Engineer: A phenylalanine sits in a loop of our target, a putative pre-16S rRNA nuclease from the Bacteroidota/Chlorobiota group, with two leucines close by.

The target sequence is: MVLPLALVDARPRIAAVDVGRRRIGVAVTDPLRLFARAVGTFPAPVALAELRKIHEADGIETVVVGWPLTPEGTEGEAVARTKPFISRIRKALPGVEVQVQDERFSTKRAQQALIAHGVGRKKRRKAQGQVDAAAAAVILQDWLADQGEG

The starting design, a 64-residue minibinder, is: DEEIEEIIEKMKKMSPKELIEFYDKLIEKRPGLSPEEQRKVIKELRKEFRKNWIEIFIIYLANQ

Folding the sequences together gives this model.
């Protein structure tokens, strides 16, 4: 068996979370950080366990947390709900950087495209987790675009 | 190598579905490229994924 050449740009993953009222959407990059894949939606303790599993297997450099500002750009109840989970991530993944990503600019456009493609209309026939995990993946995709990863 | 430039030009014409297939082959098969050749291929692939990211995302979501 010949071992393949290692990819020169293979890097630890970037993960993202979307903190909802009851569930956390989780997404992660591919090994080359070209795109964001939805992992799923989980209760908070399970979401943390999923992040630890990804970190142990592949490494996580950064967890990007959706920052759900109000339309006016202020911190409301959604941000207040998000802050305690950031603290839990820091404790569960010591040494992993945590960043926030403003959701106002791109998430709505991507969600509208998903709805037009039938994803949002299928929530009764599909687990709600796919829709919520898609939100986490959009957050991560926006973060990747903002970083100018080249 | 002139072969890498042909691969890069071909990638610019790929559909989102073809880009995904190309990515999967790159990850799985390790086509025997030098480190410099890999960097060139990955750099172009990143550009193409960025240009097509919504449709690529929809394809991956539909396959779950």
């Amino acid at each position: 068996m010949v071992l393949p050449l290692a990819l020169v740009d293979a890097r630890p993953r970037i993960a993202a979370v979307d903190v909802g009222r009851r569930r956390i959407g989780v997404a992660v990059t591919d090994p080359l950080r070209l795109f964001a894949r939805a992992v799923g939606t989980f209760p908070a303790p399970v979401a943390l366990a999923e992040l630890r599993k990804i970190h142990e297997a592949d490494g996580i450099e950064t967890v990007v947390v959706g920052w759900p500002l109000t339309p006016e750009g202020t911190e409301g109840e959604a941000v207040a709900r998000t802050k305690p989970f950031i603290s839990r991530i820091r404790k569960a993944l010591p040494g992993v950087e945590v960043q926030v990503q403003d959701e106002r600019f791109s998430t709505k456009r991507a969600q509208q495209a998903l709805i037009a493609h039938g994803v949002g209309r299928k929530k009764r026939r599909k687990a709600q987790g796919q829709v919520d995990a898609a939100a986490a993946a959009v957050i991560l995709q926006d973060w990747l675009a903002d970083q100018g990863e080249g | 190598d002139e072969e890498i430039e042909e691969i890069i030009e071909k990638m610019k014409k790929m559909s989102p579905k073809e880009l995904i297939e190309f990515y999967d082959k790159l990850i799985e098969k390790r086509p025997g490229l030098s480190p410099e050749e890999q960097r060139k291929v990955i750099k172009e692939l990143r550009k193409e994924f960025r240009k097509n990211w919504i449709e690529i995302f929809i394809i991956y979501l539909a396959n779950q």

How does the binder meet that phenylalanine?

Analyst: Structures and binding outcomes here are computer predictions, with a model scoring each interface, rather than measurements. The phenylalanine is target F35, which joins L32 and L34 in a patch touched by the binder's second and third helices. The long third helix continues across a helical target surface that includes L114, H117 and A137.

Engineer: On that third helix, binder R46 hydrogen-bonds to the backbone of target L32 and E149 and rests against L34. What does R46->E do?

Analyst: It is computed to be unfavorable. Glutamate keeps the L34 contact but loses both hydrogen bonds, probably because it cannot donate to backbone carbonyls as arginine can.

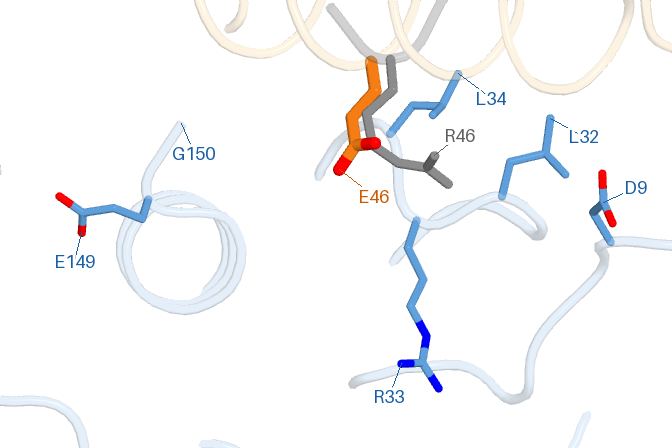
R46->E is shown with the old side chain gray, the new one orange, and target residues including L32, L34 and E149 blue. Dashes in these pictures mark polar contacts in a single prediction; the text counts only contacts that most of the models share.

Engineer: Farther along the helix, binder F57 lies against target L114, A134 and A137. How does F57->I fare?

Analyst: This variant is superior by the score and becomes the parent sequence. Isoleucine touches only A137, while binder L61 gains target A134 and binder R46 bonds to the backbone of target R33. The smaller side chain may let the helix settle more comfortably.

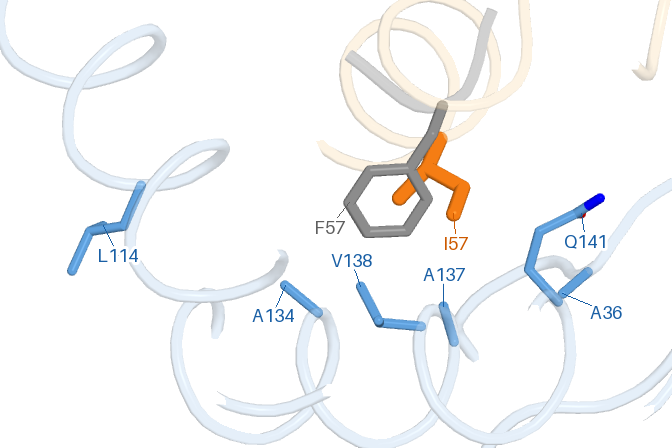
F57->I is shown with target L114, A134, A137 and Q141.

Engineer: Binder I42, in the third helix, touches target L32, and the terminal Q64 bonds to the backbone of target A38. What about I42->N + Q64->K?

Analyst: The pair is expected to hurt. N42 and K64 find backbone hydrogen bonds at target V8 and V39, respectively, but target L32 loses contact with binder positions 42 and 27. Uncovering that leucine may be the cost, though neither mutation is isolated.

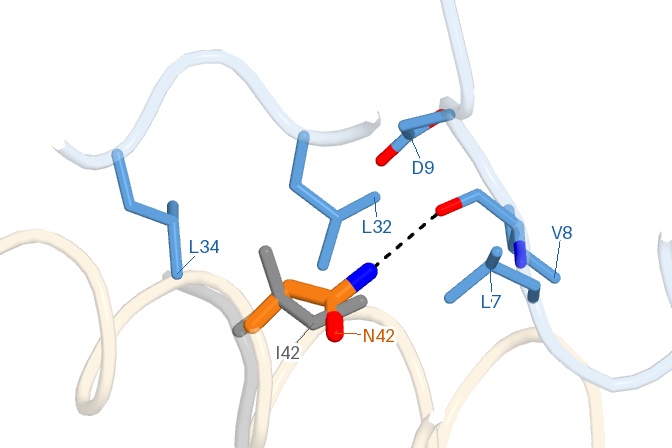
I42->N is shown with target V8, L32 and L34.

Engineer: Binder L45 and R46 both lean on target L34, and R46 bonds to the backbone of target R33. And L45->S + R46->K?

Analyst: That is far inferior by the score. Serine only grazes L34, while lysine keeps that contact without the hydrogen bond. Reduced nonpolar cover and the missing bond could both contribute.

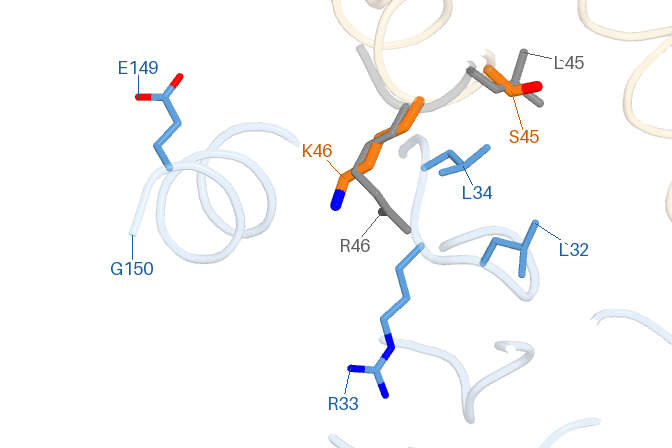
L45->S + R46->K is shown with target L32, R33 and L34.

Engineer: Suppose the same arginine changes along with binder I57, which touches target A137. What comes of R46->K + I57->M?

Analyst: The combination is computed to be unfavorable. Lysine forms a salt bridge with target E149 but drops the backbone bond, and methionine merely brushes target L114, A134 and V138. The new charge pair apparently cannot offset what is lost.

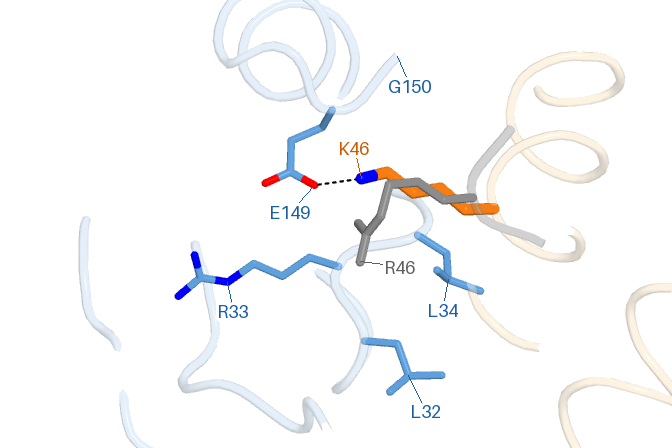
R46->K is shown with target R33, L34 and E149.

Engineer: In the second helix, binder Y23 hydrogen-bonds to target D30 and touches L32, L34 and F35. Binder L26 has no stable target partner. How about Y23->F + L26->Q?

Analyst: It is expected to hurt badly. No reliable bound arrangement emerges, so there are no new contacts to interpret. Removing the tyrosine hydroxyl may matter, or glutamine may disturb the binder's own packing.

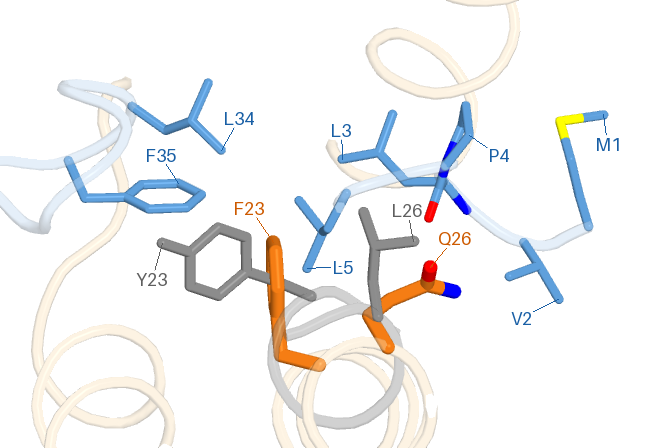
Y23->F + L26->Q is shown with target residues including P4, L5, L34 and F35.

Engineer: Near the end of the third helix, binder L61 sits against target A38 and A134. What happens with L61->F?

Analyst: The variant is inferior by the score. The ring keeps A38 and meets target Q130 and A133 instead of A134, while binder E55 gains target H117. Since both side chains are hydrophobic, leucine's shape probably suits this spot better.

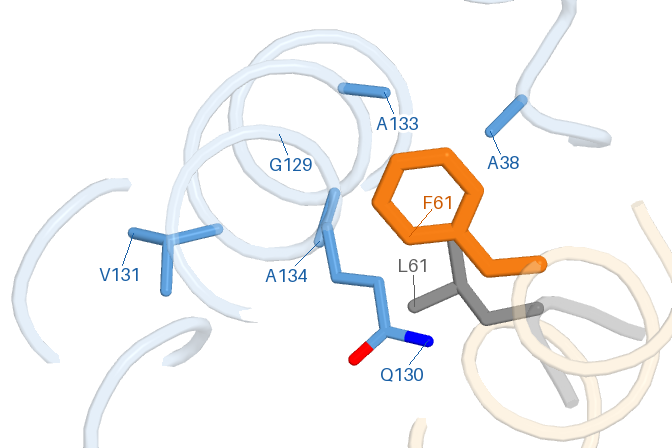
L61->F is shown with target A38, Q130, A133 and A134.

Engineer: R46->F + L61->Q replaces that leucine along with the arginine that meets target R33 and L34. What is predicted?

Analyst: It is computed to be strongly unfavorable. The binder shifts, with F46 on target F35 and Q61 retaining only target A38. Binder Y23, L45 and F49 lose their respective contacts with target L32, L34 and F35. A new salt bridge from binder D24 to target R37 seems poor compensation for that packing.

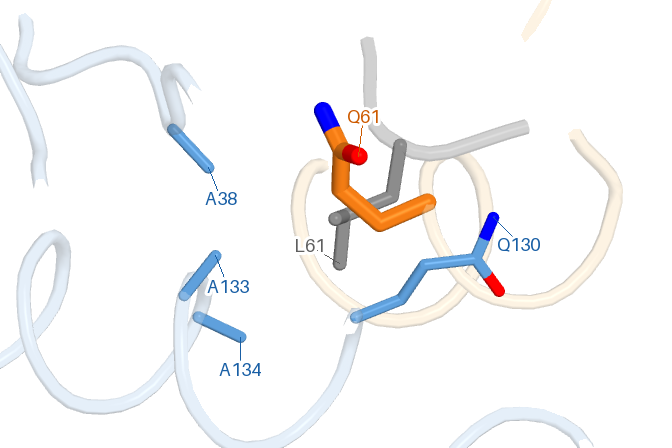
L61->Q is shown with target A38, Q130, A133 and A134.

Engineer: Binder F49 covers target L34 and F35, one helical turn from R46 and its backbone bond. What does R46->I + F49->D give?

Analyst: It gives a design far inferior by the score. The binder adopts a different placement, where neither new residue keeps a consistent target contact. Putting a carboxylate against a hydrophobic patch is a plausible cause, although the arginine is lost too.

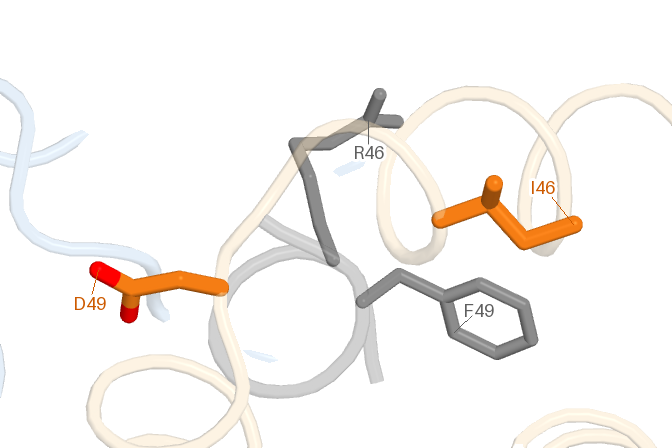
R46->I + F49->D is shown with the old binder laid onto the new pose.

Engineer: Back in the second helix, binder I20 has no lasting target contact, while Y23 bonds to target D30 and touches the patch around F35. What about I20->L + Y23->H?

Analyst: Together they are expected to help, and both enter the parent sequence. L20 reaches target F35, and histidine keeps the D30 bond and F35 contact while releasing L32 and L34. Binder I27 gains target P31, and binder W53 and I54 gain target L114, though R46 loses its backbone bond. Better seating across both patches may explain it, but the credit belongs to the pair.

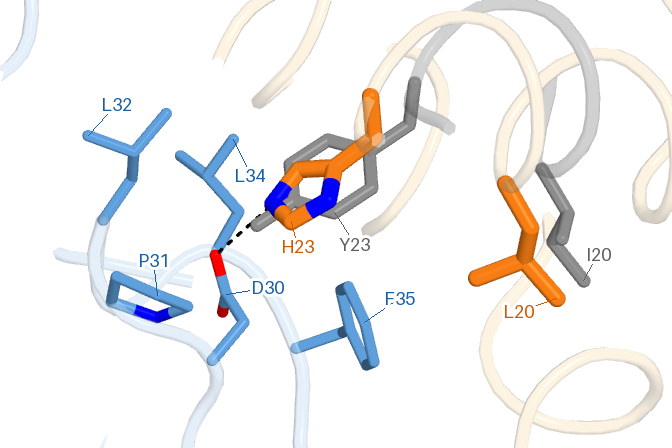
I20->L + Y23->H is shown with target D30, P31 and F35.

Engineer: Binder I27 now rests on target P31, and binder R30, in the following loop, grazes target P4. How does I27->T + R30->K compare?

Analyst: By the score, it is inferior. Threonine touches target L32 instead, lysine has no regular partner, and binder W53 loses target L114. The smaller, more polar threonine may suit the proline less well.

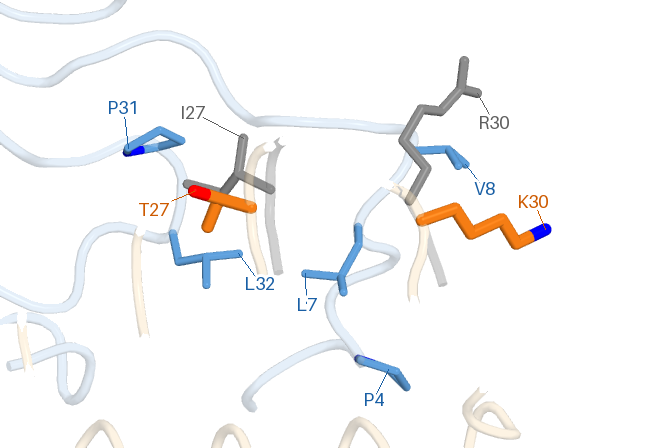
I27->T + R30->K is shown with target P4, P31 and L32.

Engineer: With binder L20 on target F35 and binder I27 on target P31, what follows from L20->R + I27->M?

Analyst: The change is computed to be very unfavorable. Methionine touches target P31 and L32, but arginine leaves F35, and binder W53 and I54 lose target L114. Removing a nonpolar partner from F35 may unsettle the wider interface.

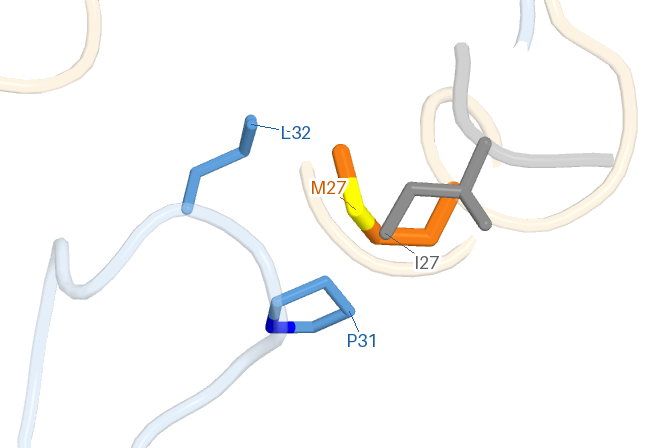
I27->M is shown with target P31 and L32.

Engineer: Binder F22, also in the second helix, makes no persistent contact with the target. And F22->T?

Analyst: It is about level by the score, so the parent sequence keeps F22. Threonine likewise stays off the target, which probably explains the tolerance. Contacts gained elsewhere, with target V8 and L32, bring no clear benefit.

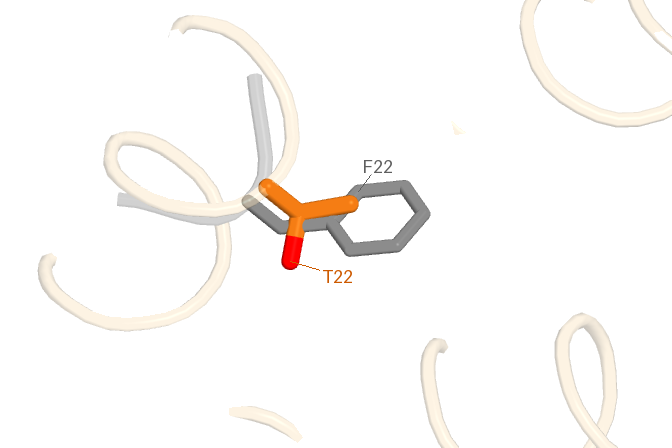
F22->T is shown with no target residue near enough to draw.

Engineer: Binder L61 now lies among target A38, V119, Q130, A133 and A134, while binder L20 meets F35. What does L20->F + L61->E do?

Analyst: Those mutations are expected to hurt considerably. F20 still touches F35, but glutamate only skims target A38, Q130 and A134. The binder shifts, and its W53 loses target A110 and L114. A charge in leucine's largely nonpolar surroundings is the likelier problem, though this pair cannot prove it.

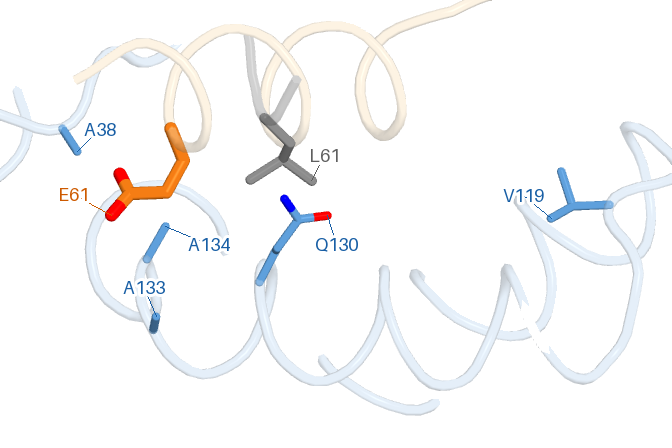
L61->E is shown with target A38, V119, Q130 and A134.

Engineer: L45->A + L61->R changes the same leucine, plus the one against target L34. How does that fare?

Analyst: It is markedly inferior by the score. Alanine scarcely reaches L34, and arginine makes only glancing contact with target Q130 and A133. The binder moves, bringing its R46 near the similarly charged target R11. Losing hydrophobic packing at two separate places probably loosens the helix's fit.

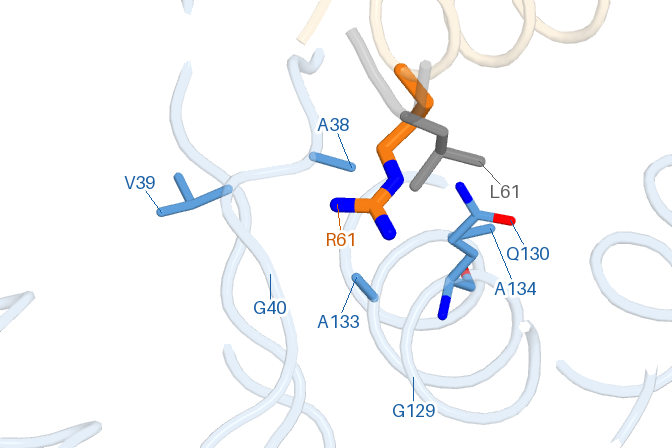
L61->R is shown with target A38, Q130, A133 and A134.

Engineer: Binder H23 bonds to target D30 and lies against F35, while binder R30 lightly touches target P4. What about H23->N + R30->K?

Analyst: This is computed to be highly unfavorable. In a shifted arrangement, asparagine loses the D30 bond and the F35 contact, and lysine meets target L5 and A6. Position 23 may need a ring as well as a hydrogen-bonding group, but R30->K appears in an earlier inferior variant and could share the blame.

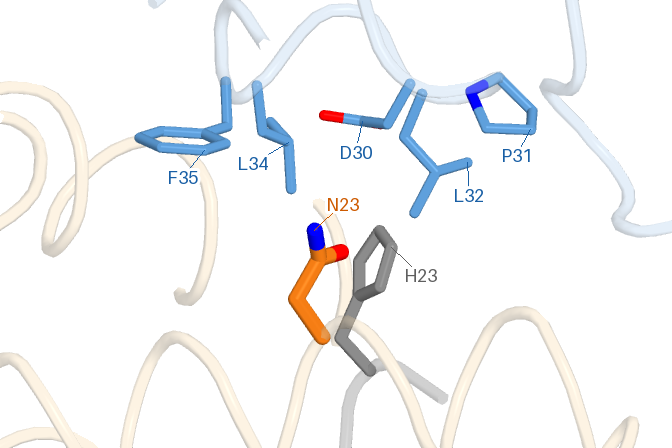
H23->N is shown with target D30, L32, L34 and F35.

Engineer: Binder S34, in the loop before the third helix, has no settled target contact. What is the effect of S34->G?

Analyst: It is expected to make little difference and is not carried forward. Glycine also finds no partner, suggesting that the interface does not depend on this side chain.

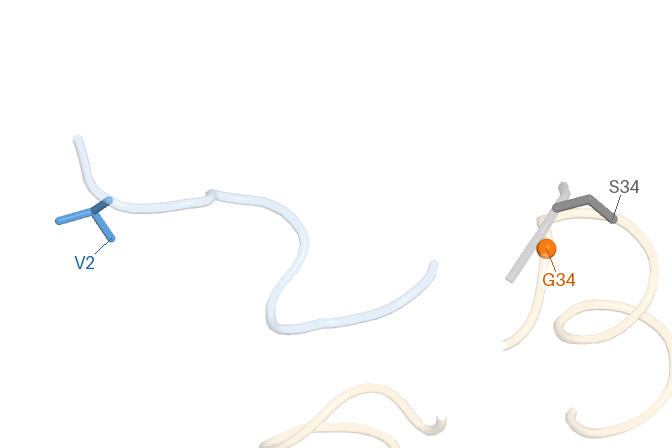
S34->G is shown with target V2.

Engineer: In the third helix, binder I56 touches target F35, and binder Y60 touches target F35 and R37. How does I56->V + Y60->L turn out?

Analyst: The variant is computed to be favorable and becomes the parent sequence. Both smaller residues keep the same partners, while binder W53 loses target L114 and binder L61 loses target A38 and A133. The contacts do not explain the gain, and neither mutation can be credited alone.

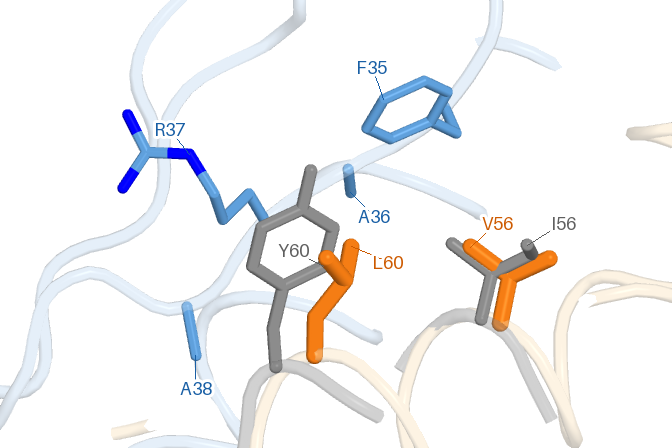
I56->V + Y60->L is shown with target F35 and R37.

Engineer: Binder P35 starts the third helix and rests against target V8. What does P35->K do?

Analyst: The score is essentially unchanged, so proline stays. Lysine gives up the V8 contact, and binder R46 comes near the positive target R11. That proline contact appears dispensable.

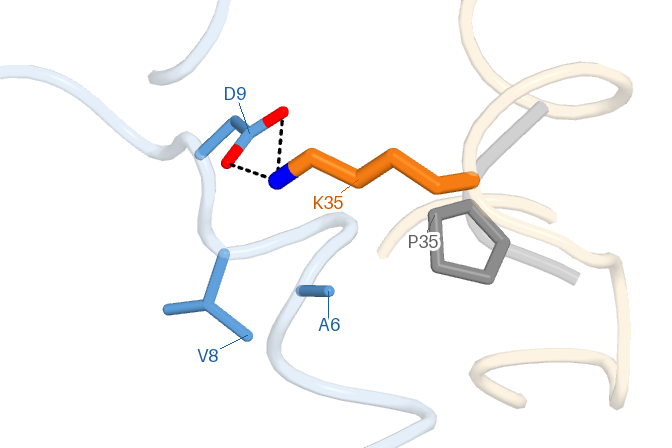
P35->K is shown with target A6, V8 and D9.

Engineer: Which design comes out best overall?

Analyst: The one carrying I20->L + Y23->H + I56->V + F57->I + Y60->L. It is far superior to the start by the score, and its interface is predicted with confidence.

Its sequence is: DEEIEEIIEKMKKMSPKELLEFHDKLIEKRPGLSPEEQRKVIKELRKEFRKNWIEVIIILLANQ

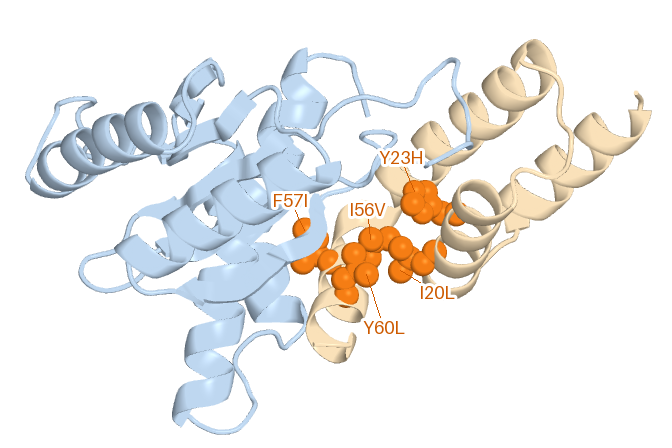
The final complex is shown with the target pale blue, the binder pale orange, and side chains that differ from the start as orange spheres.

Engineer: What does this target want from a binder?

Analyst: The predictions favor hydrophobic cover over the loop around target F35. Binder L20, H23, F49, V56 and L60 surround that ring, L45 and F49 cover target L34, and I27 and I42 meet target P31 and L32. At binder position 23, they favor a ring that can also hydrogen-bond to target D30. Arginine is preferred at 46, where every variant with a replacement is inferior, although its backbone bonds are absent from the final design.

On the target's helical surface, the predictions favor medium-sized aliphatic side chains. Isoleucine at binder position 57 and leucine at 61 each outperform phenylalanine in a single-mutation comparison, and binder W53, I54 and I58 complete that face. Binder positions 22, 34 and 35 tolerate the substitutions tried.

The predictions disfavor charged or polar residues at binder positions 20, 49 and 61, and very small ones at 45, though that evidence comes from paired mutations. They also argue against trading nonpolar packing for a new hydrogen bond or salt bridge.